Side-chain substitutions in a nanobody against Death on curing protein

The target was Death on curing protein from Carnobacteriaceae, possibly a single domain of it: MIHYLTEKELVAINYTLIKQISPTEDFGVKDPSALKAVVAQPRQNTFGAELYPTIYDKAAILFEMIINKHCFYNGNKRTAVMGLYVFLRKNKIQLVVSNKEIADYSVHVAVQKGKHRLTNEEIAKWIEINSQKIK

The starting nanobody was: EVQLVESGGGLVQAGGSLRLSCAASGFSVGDWINYWYRQAPGKEREWVAAIKRTGSTFYADSVKGRFTISRDNSKNTVYLQMNSLKPEDTAVYYCNVVELIDIDHYKRYWGQGTQVTVSS

Predicted complex (target, then binder):
Amino acid sequence: MIHYLTEKELVAINYTLIKQISPTEDFGVKDPSALKAVVAQPRQNTFGAELYPTIYDKAAILFEMIINKHCFYNGNKRTAVMGLYVFLRKNKIQLVVSNKEIADYSVHVAVQKGKHRLTNEEIAKWIEINSQKIK
Amino acid sequence: EVQLVESGGGLVQAGGSLRLSCAASGFSVGDWINYWYRQAPGKEREWVAAIKRTGSTFYADSVKGRFTISRDNSKNTVYLQMNSLKPEDTAVYYCNVVELIDIDHYKRYWGQGTQVTVSS
Repeated sequence: MIHYLTEKELVAINYTLIKQISPTEDFGVKDPSALKAVVAQPRQNTFGAELYPTIYDKAAILFEMIINKHCFYNGNKRTAVMGLYVFLRKNKIQLVVSNKEIADYSVHVAVQKGKHRLTNEEIAKWIEINSQKIK
Repeated sequence: EVQLVESGGGLVQAGGSLRLSCAASGFSVGDWINYWYRQAPGKEREWVAAIKRTGSTFYADSVKGRFTISRDNSKNTVYLQMNSLKPEDTAVYYCNVVELIDIDHYKRYWGQGTQVTVSS
């Protein structure tokens, strides 16, 4: 059984990160429709098949969409990182990377545009390589 | 003041090799994310290779196995070793760096570019 993140959990993550790290920045949901889409996307089905079949495919689309859809006024990449960590942990997977590595990767995902954006497969593989199952 | 100066471009036959250099000043190349981009005539600028602050590297599919990005912190220089060159690799190659102020706030800086022309 796969455990998904909720809108409320992502909002709480964003709030906590902004209040803790950048208390003078605006926080909150900038685009409620984008947030709803981000939360729903990992479980999407097309023609009776899951669009994101593996846990890493689901993690990848969640991570990419939080970064790129700009659901929040501030802290979208930080929220994406914590959201990724929480999603994997809820599913007994530990992401094992340095803070510097995940920060750089988040920026790498964000700066690629158009046809040169990283594919879901590329991001999923990166997540899988840097993860360990929790017993 | 951040400055990036590319060099090492030129004319080369298909199957040949070139090594591009990006000499940096105003920051340490190991402290920021370093990219090579390229722009062919009439096309959008596209990323080619990245080396992250940790030393981890990533490549666009079109150059995997042929190009290698590297960094020499003592010379404050980033390199792109290009092997097995093809005519479609013909482009102006740009050095680009990304300064992370924090994970959510970054600045980008670009060099002037160096021309690479691969003849068939």

Residues are numbered sequentially along each chain, without an antibody numbering scheme. All structures and binding effects here were computed, and only experiments could confirm them.

The site centred on a target helix running through Glu101, Asp104, His108 and Val111, with a neighbouring stretch from Gly75 to Arg78. The binder's CDR1, CDR2 and framework lay along the helix, while CDR3 also reached Lys77 and Arg78. Each mutant was compared with the baseline, the best design up to that point.

1. With Y35S, the binder was predicted to bind less tightly. In CDR1, Tyr35 had hydrogen-bonded to the target's His108 and packed against His108 and Val111. The mutant could not be placed reliably on the target, but serine was probably too small to cover that surface. Tyr35 stayed.

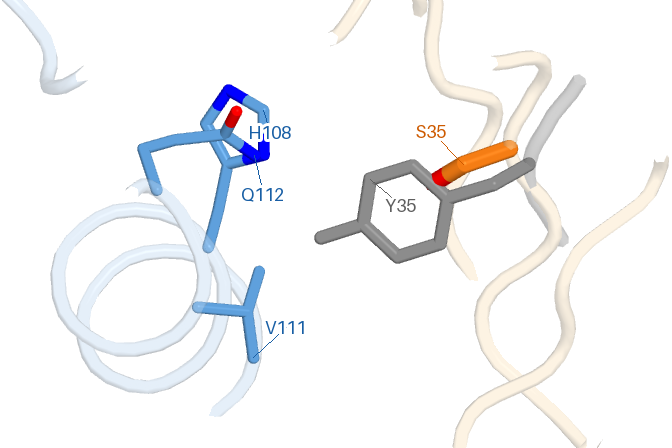
Y35S is shown near the target's His108, Val111 and Gln112, with the old side chain gray, the new one orange and target residues blue. Only one of the repeated predictions is pictured each time, with dashes for its possible hydrogen bonds; the description keeps to bonds found in a majority of the models.

2. Y35E, at the same position, strongly disfavored binding in the prediction. Again the binding geometry was uncertain. Glutamate removed the ring and may also have put a charge where it would be poorly solvated, beside the target's Val111. The baseline was unchanged.

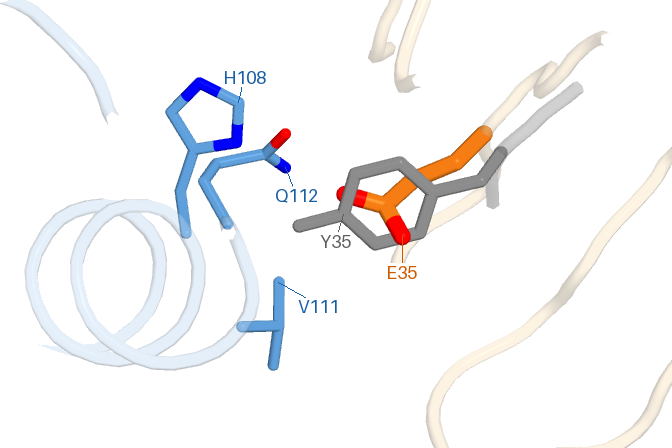
Y35E is shown with the target's His108, Val111 and Gln112.

3. As a result of T57I/D104E, predicted affinity rose sharply. CDR2 position 57 had no consistent target contact with either side chain. In CDR3, the longer Glu104 still packed against the target's Gly75, Lys77 and Arg78 and hydrogen-bonded to the backbone of Lys77 and Arg78. However, this model lacked the aspartate's salt bridge to Arg78 and bond to Asn76, as well as the backbone bond from binder Ile103 to Lys77. The contacts did not explain the gain, and neither substitution could be credited alone. Both entered the baseline.

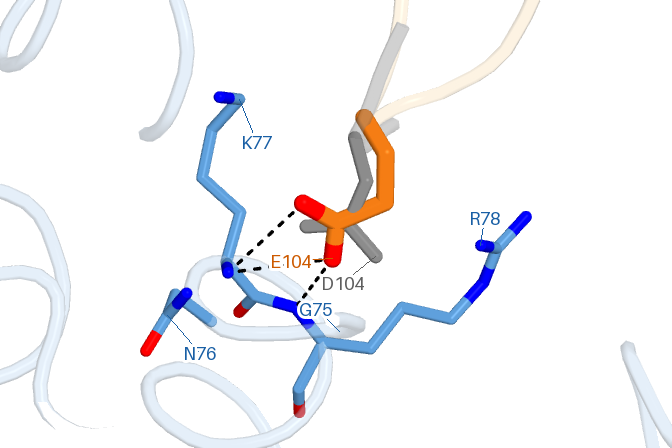
D104E is shown with the target's Gly75, Asn76, Lys77 and Arg78.

4. Following F58N, the modelled complex was more stable. Phe58 in CDR2 had rested on the target's Tyr105 and Trp126, whereas Asn58 lay against His108. A smaller, polar side chain may have fitted more comfortably beside the helix, although the contacts gave no clear reason. Asn58 was carried forward.

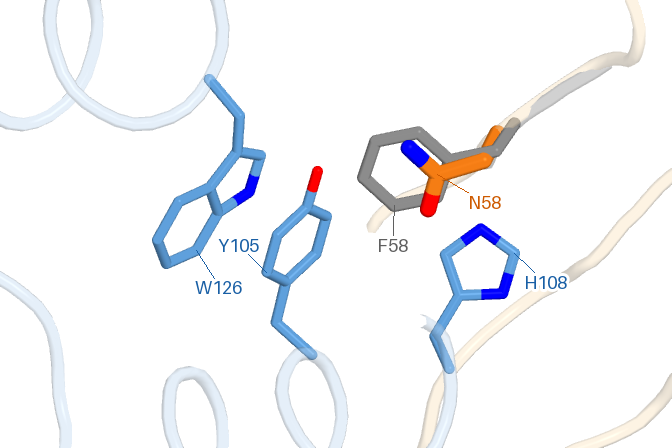
F58N is shown with the target's Tyr105, His108 and Trp126.

5. The binder was changed by G30S, with essentially no effect on predicted binding. Neither glycine nor serine at this CDR1 position made lasting contact with the target, so the added hydroxyl presumably had little to offer. Gly30 remained.

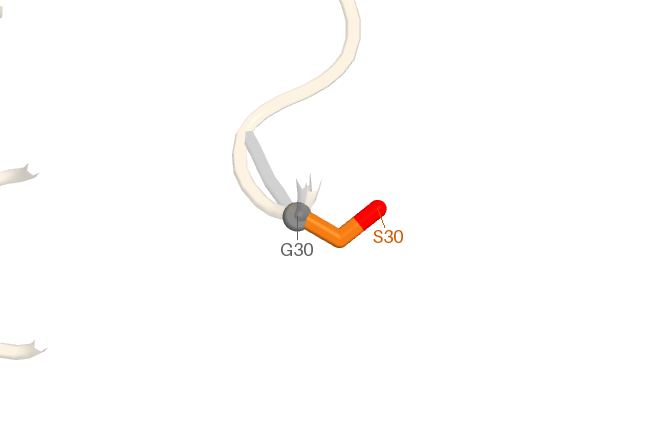
G30S is shown, with no target residue near enough to draw.

6. With N58G/Y106N, the binder was expected to bind far less tightly. Asn58 had touched the target's His108, and Tyr106 in CDR3 had packed against Lys77, Val107 and Val111. No dependable arrangement emerged for the mutant. Lost packing at either position, or extra flexibility from glycine, could have been responsible. Neither substitution was kept.

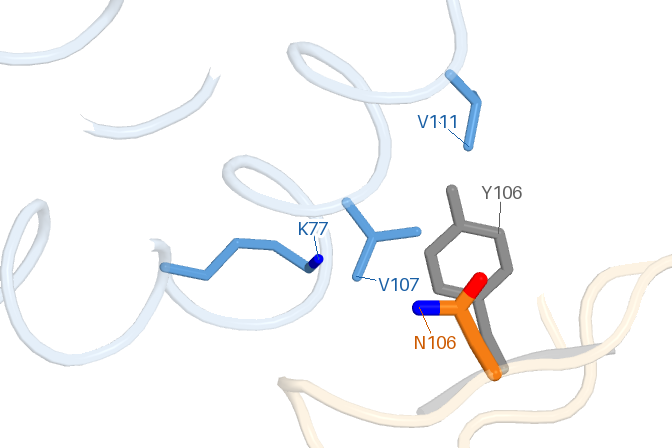
Y106N is shown with the target's Lys77, Val107 and Val111.

7. Y106F had a roughly neutral influence on computed binding. Phenylalanine kept the packing on the target's Val107 and Val111 but no longer touched Lys77, suggesting that the hydroxyl contributed little. The baseline retained Tyr106.

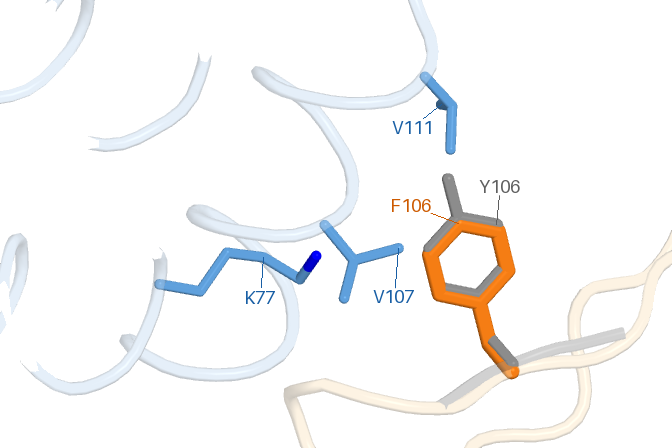
Y106F is shown with the target's Lys77, Val107 and Val111.

8. As a result of E104A, predicted affinity fell steeply. In this baseline's model, the binder's Glu104 had packed along the target's Gly75, Lys77 and Arg78 and hydrogen-bonded to the backbone from Asn76 to Arg78. Consecutive backbone NH groups can cradle a carboxylate, and alanine offered them no partner. That loss plausibly explained why the mutant had no well-defined position on the target. Glu104 stayed.

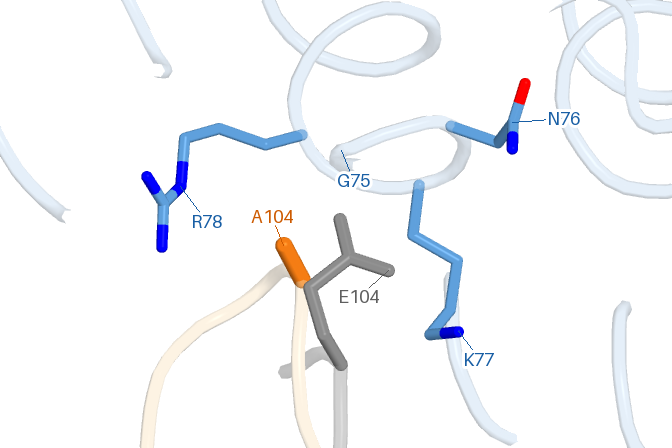
E104A is shown with the target's Gly75, Asn76, Lys77 and Arg78.

9. Following K52F, the complex was predicted to be more stable. Lys52 in CDR2 had formed a salt bridge with the target's Glu101 and touched its Asp104. Phe52 gave up the bridge but spread across Glu101, Asp104, Tyr105 and His108 of the helix. Broad ring packing seemed to be worth more than the ion pair, even though binder Tyr35, Arg53 and Asn58 lost their packing on target Val111, Lys100 and His108, respectively. Phe52 joined the baseline.

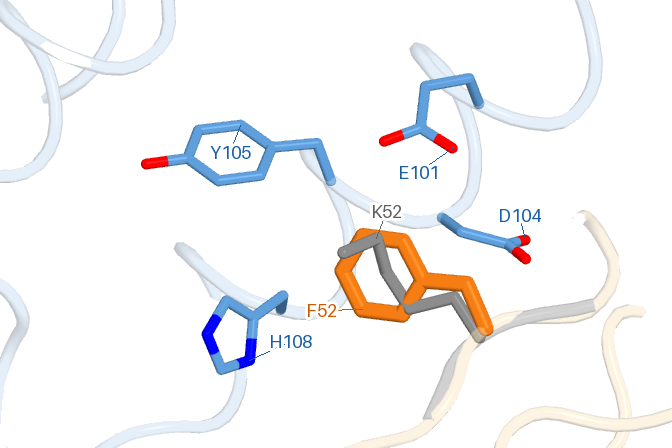
K52F is shown with the target's Glu101, Asp104, Tyr105 and His108.

10. The binder was changed by H105T, and predicted binding was about the same. His105 in CDR3 had only grazed the target's Glu25, and threonine made no regular contact, so there was apparently little to lose. His105 was retained.

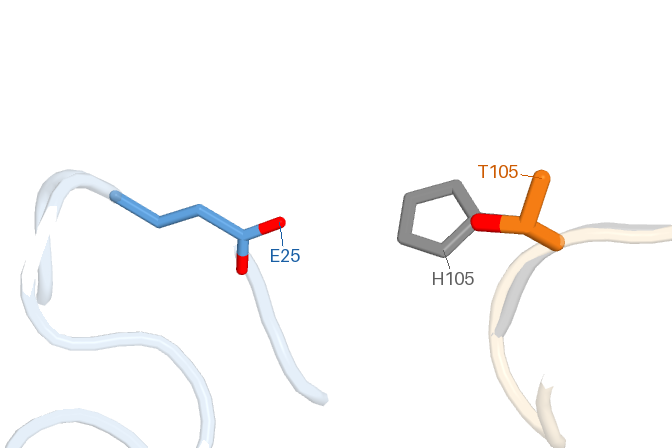
H105T is shown with the target's Glu25.

11. With H105Y, the modelled binder bound about as tightly as the baseline. The larger ring lost the faint touch on the target's Glu25 and found no persistent partner, again suggesting a peripheral position. It was not adopted.

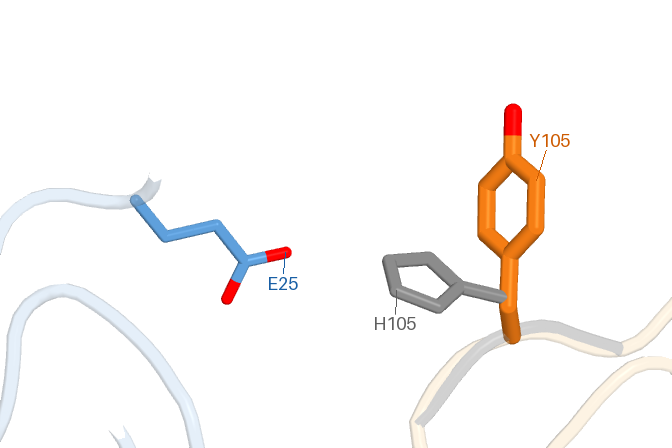
H105Y is shown with the target's Glu25.

12. Y106E, within CDR3, neither favored nor disfavored predicted binding appreciably. The ring's packing on the target's Val107 and Val111 gave way to a salt bridge with Lys77. Meanwhile, binder Ile103 regained its backbone bond to Lys77 and lost contact with target Ser106. The new polar interactions may have offset the lost packing. Tyr106 stayed.

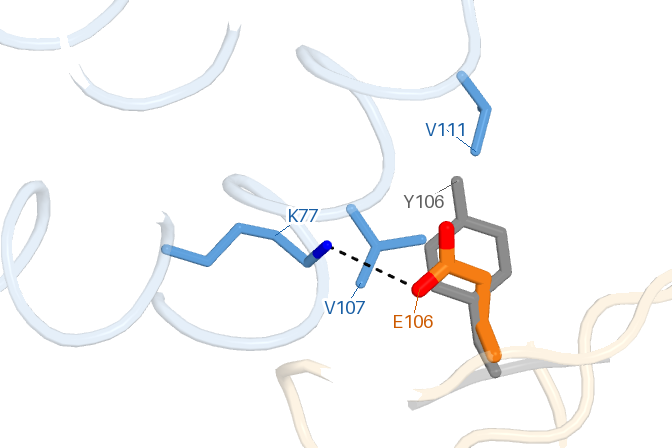
Y106E is shown with the target's Lys77, Val107 and Val111.

13. After Y35F, computed affinity held roughly steady. Tyr35 had been hydrogen-bonding to the target's His108 and Gln112. Phenylalanine could do neither, but it still packed on His108 and reached Val111, while binder Asn58 returned to His108. Set beside the serine and glutamate mutants, this suggested that the ring mattered more than the hydroxyl. The baseline kept tyrosine.

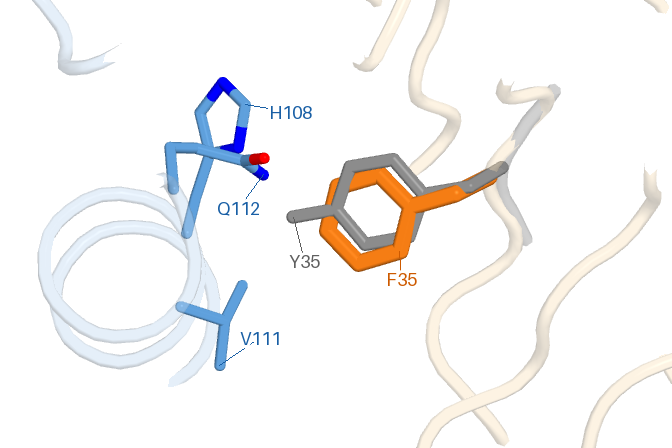
Y35F is shown with the target's His108, Val111 and Gln112.

14. Following F52H/E104P, the predicted complex was much less stable, and its geometry could not be trusted. Histidine put a more polar ring where Phe52 had covered the target helix. Proline removed the carboxylate that had held the target's Asn76 to Arg78 backbone, and could also have distorted CDR3. The alanine mutant made position 104 a likely contributor, but the two effects were not separated. Both substitutions were discarded.

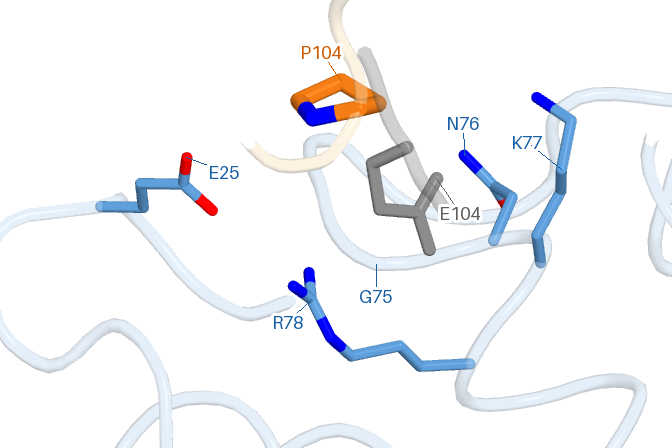
E104P is shown laid onto the earlier design's pose, with the target's Glu25, Gly75, Asn76, Lys77 and Arg78.

15. The binder was changed by R53H, and a large impairment of binding was predicted. Arg53 in CDR2 had formed a salt bridge with the target's Asp104. His53 kept the packing and backbone bond to that aspartate, but an ordinary hydrogen bond replaced the bridge. New packing by His53 on target Lys100, and by binder Tyr35 on Val111, did not compensate. Histidine is mostly uncharged at neutral pH, so the missing charge was the likely cause. Arg53 remained.

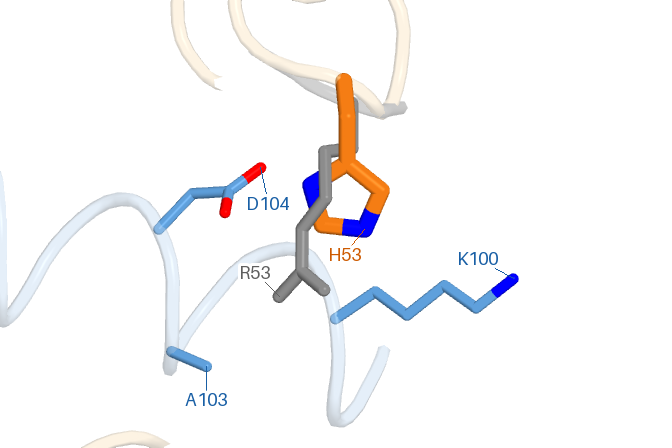
R53H is shown with the target's Lys100, Ala103 and Asp104.

16. With F52L, the binder was predicted to bind less tightly. Leucine touched only the target's Asp104, giving up Glu101, Tyr105 and His108, although binder Arg53 recovered its contact with Lys100. Hydrophobicity alone seemed insufficient without the ring's broad, flat face. Phe52 stayed.

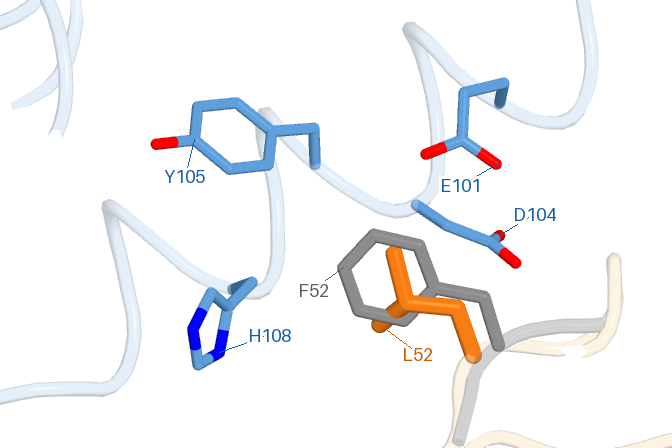
F52L is shown with the target's Glu101, Asp104, Tyr105 and His108.

The best design was mutant 9, carrying K52F/T57I/F58N/D104E, with a confidently modelled interface and far better predicted binding than the start: EVQLVESGGGLVQAGGSLRLSCAASGFSVGDWINYWYRQAPGKEREWVAAIFRTGSINYADSVKGRFTISRDNSKNTVYLQMNSLKPEDTAVYYCNVVELIDIEHYKRYWGQGTQVTVSS

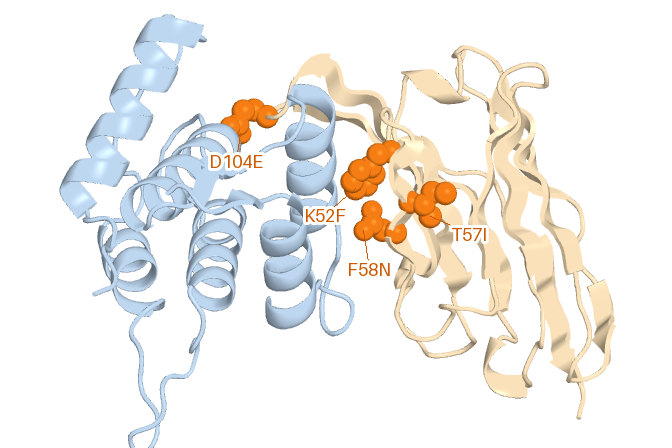
The final complex is shown with the target pale blue, the binder pale orange and side chains that differ from the start as orange spheres.

The predictions favored aromatic rings along the target helix: phenylalanine at binder position 52, and tyrosine or phenylalanine at 35 against His108. They also favored arginine at 53, paired with the target's Asp104, and glutamate at 104, against the backbone from Asn76 to Arg78. Asparagine did better than phenylalanine at 58, while Ile57 was never assessed alone. Binder positions 30, 105 and 106 tolerated the single substitutions tried, without a gain.

The computed results argued against serine or glutamate at 35, leucine or a return to lysine at 52, histidine at 53 and alanine at 104, as well as the pairs N58G/Y106N and F52H/E104P. Salt bridges had to be judged individually, since the one from position 52 was profitably traded for packing, while the one from 53 appeared well worth keeping.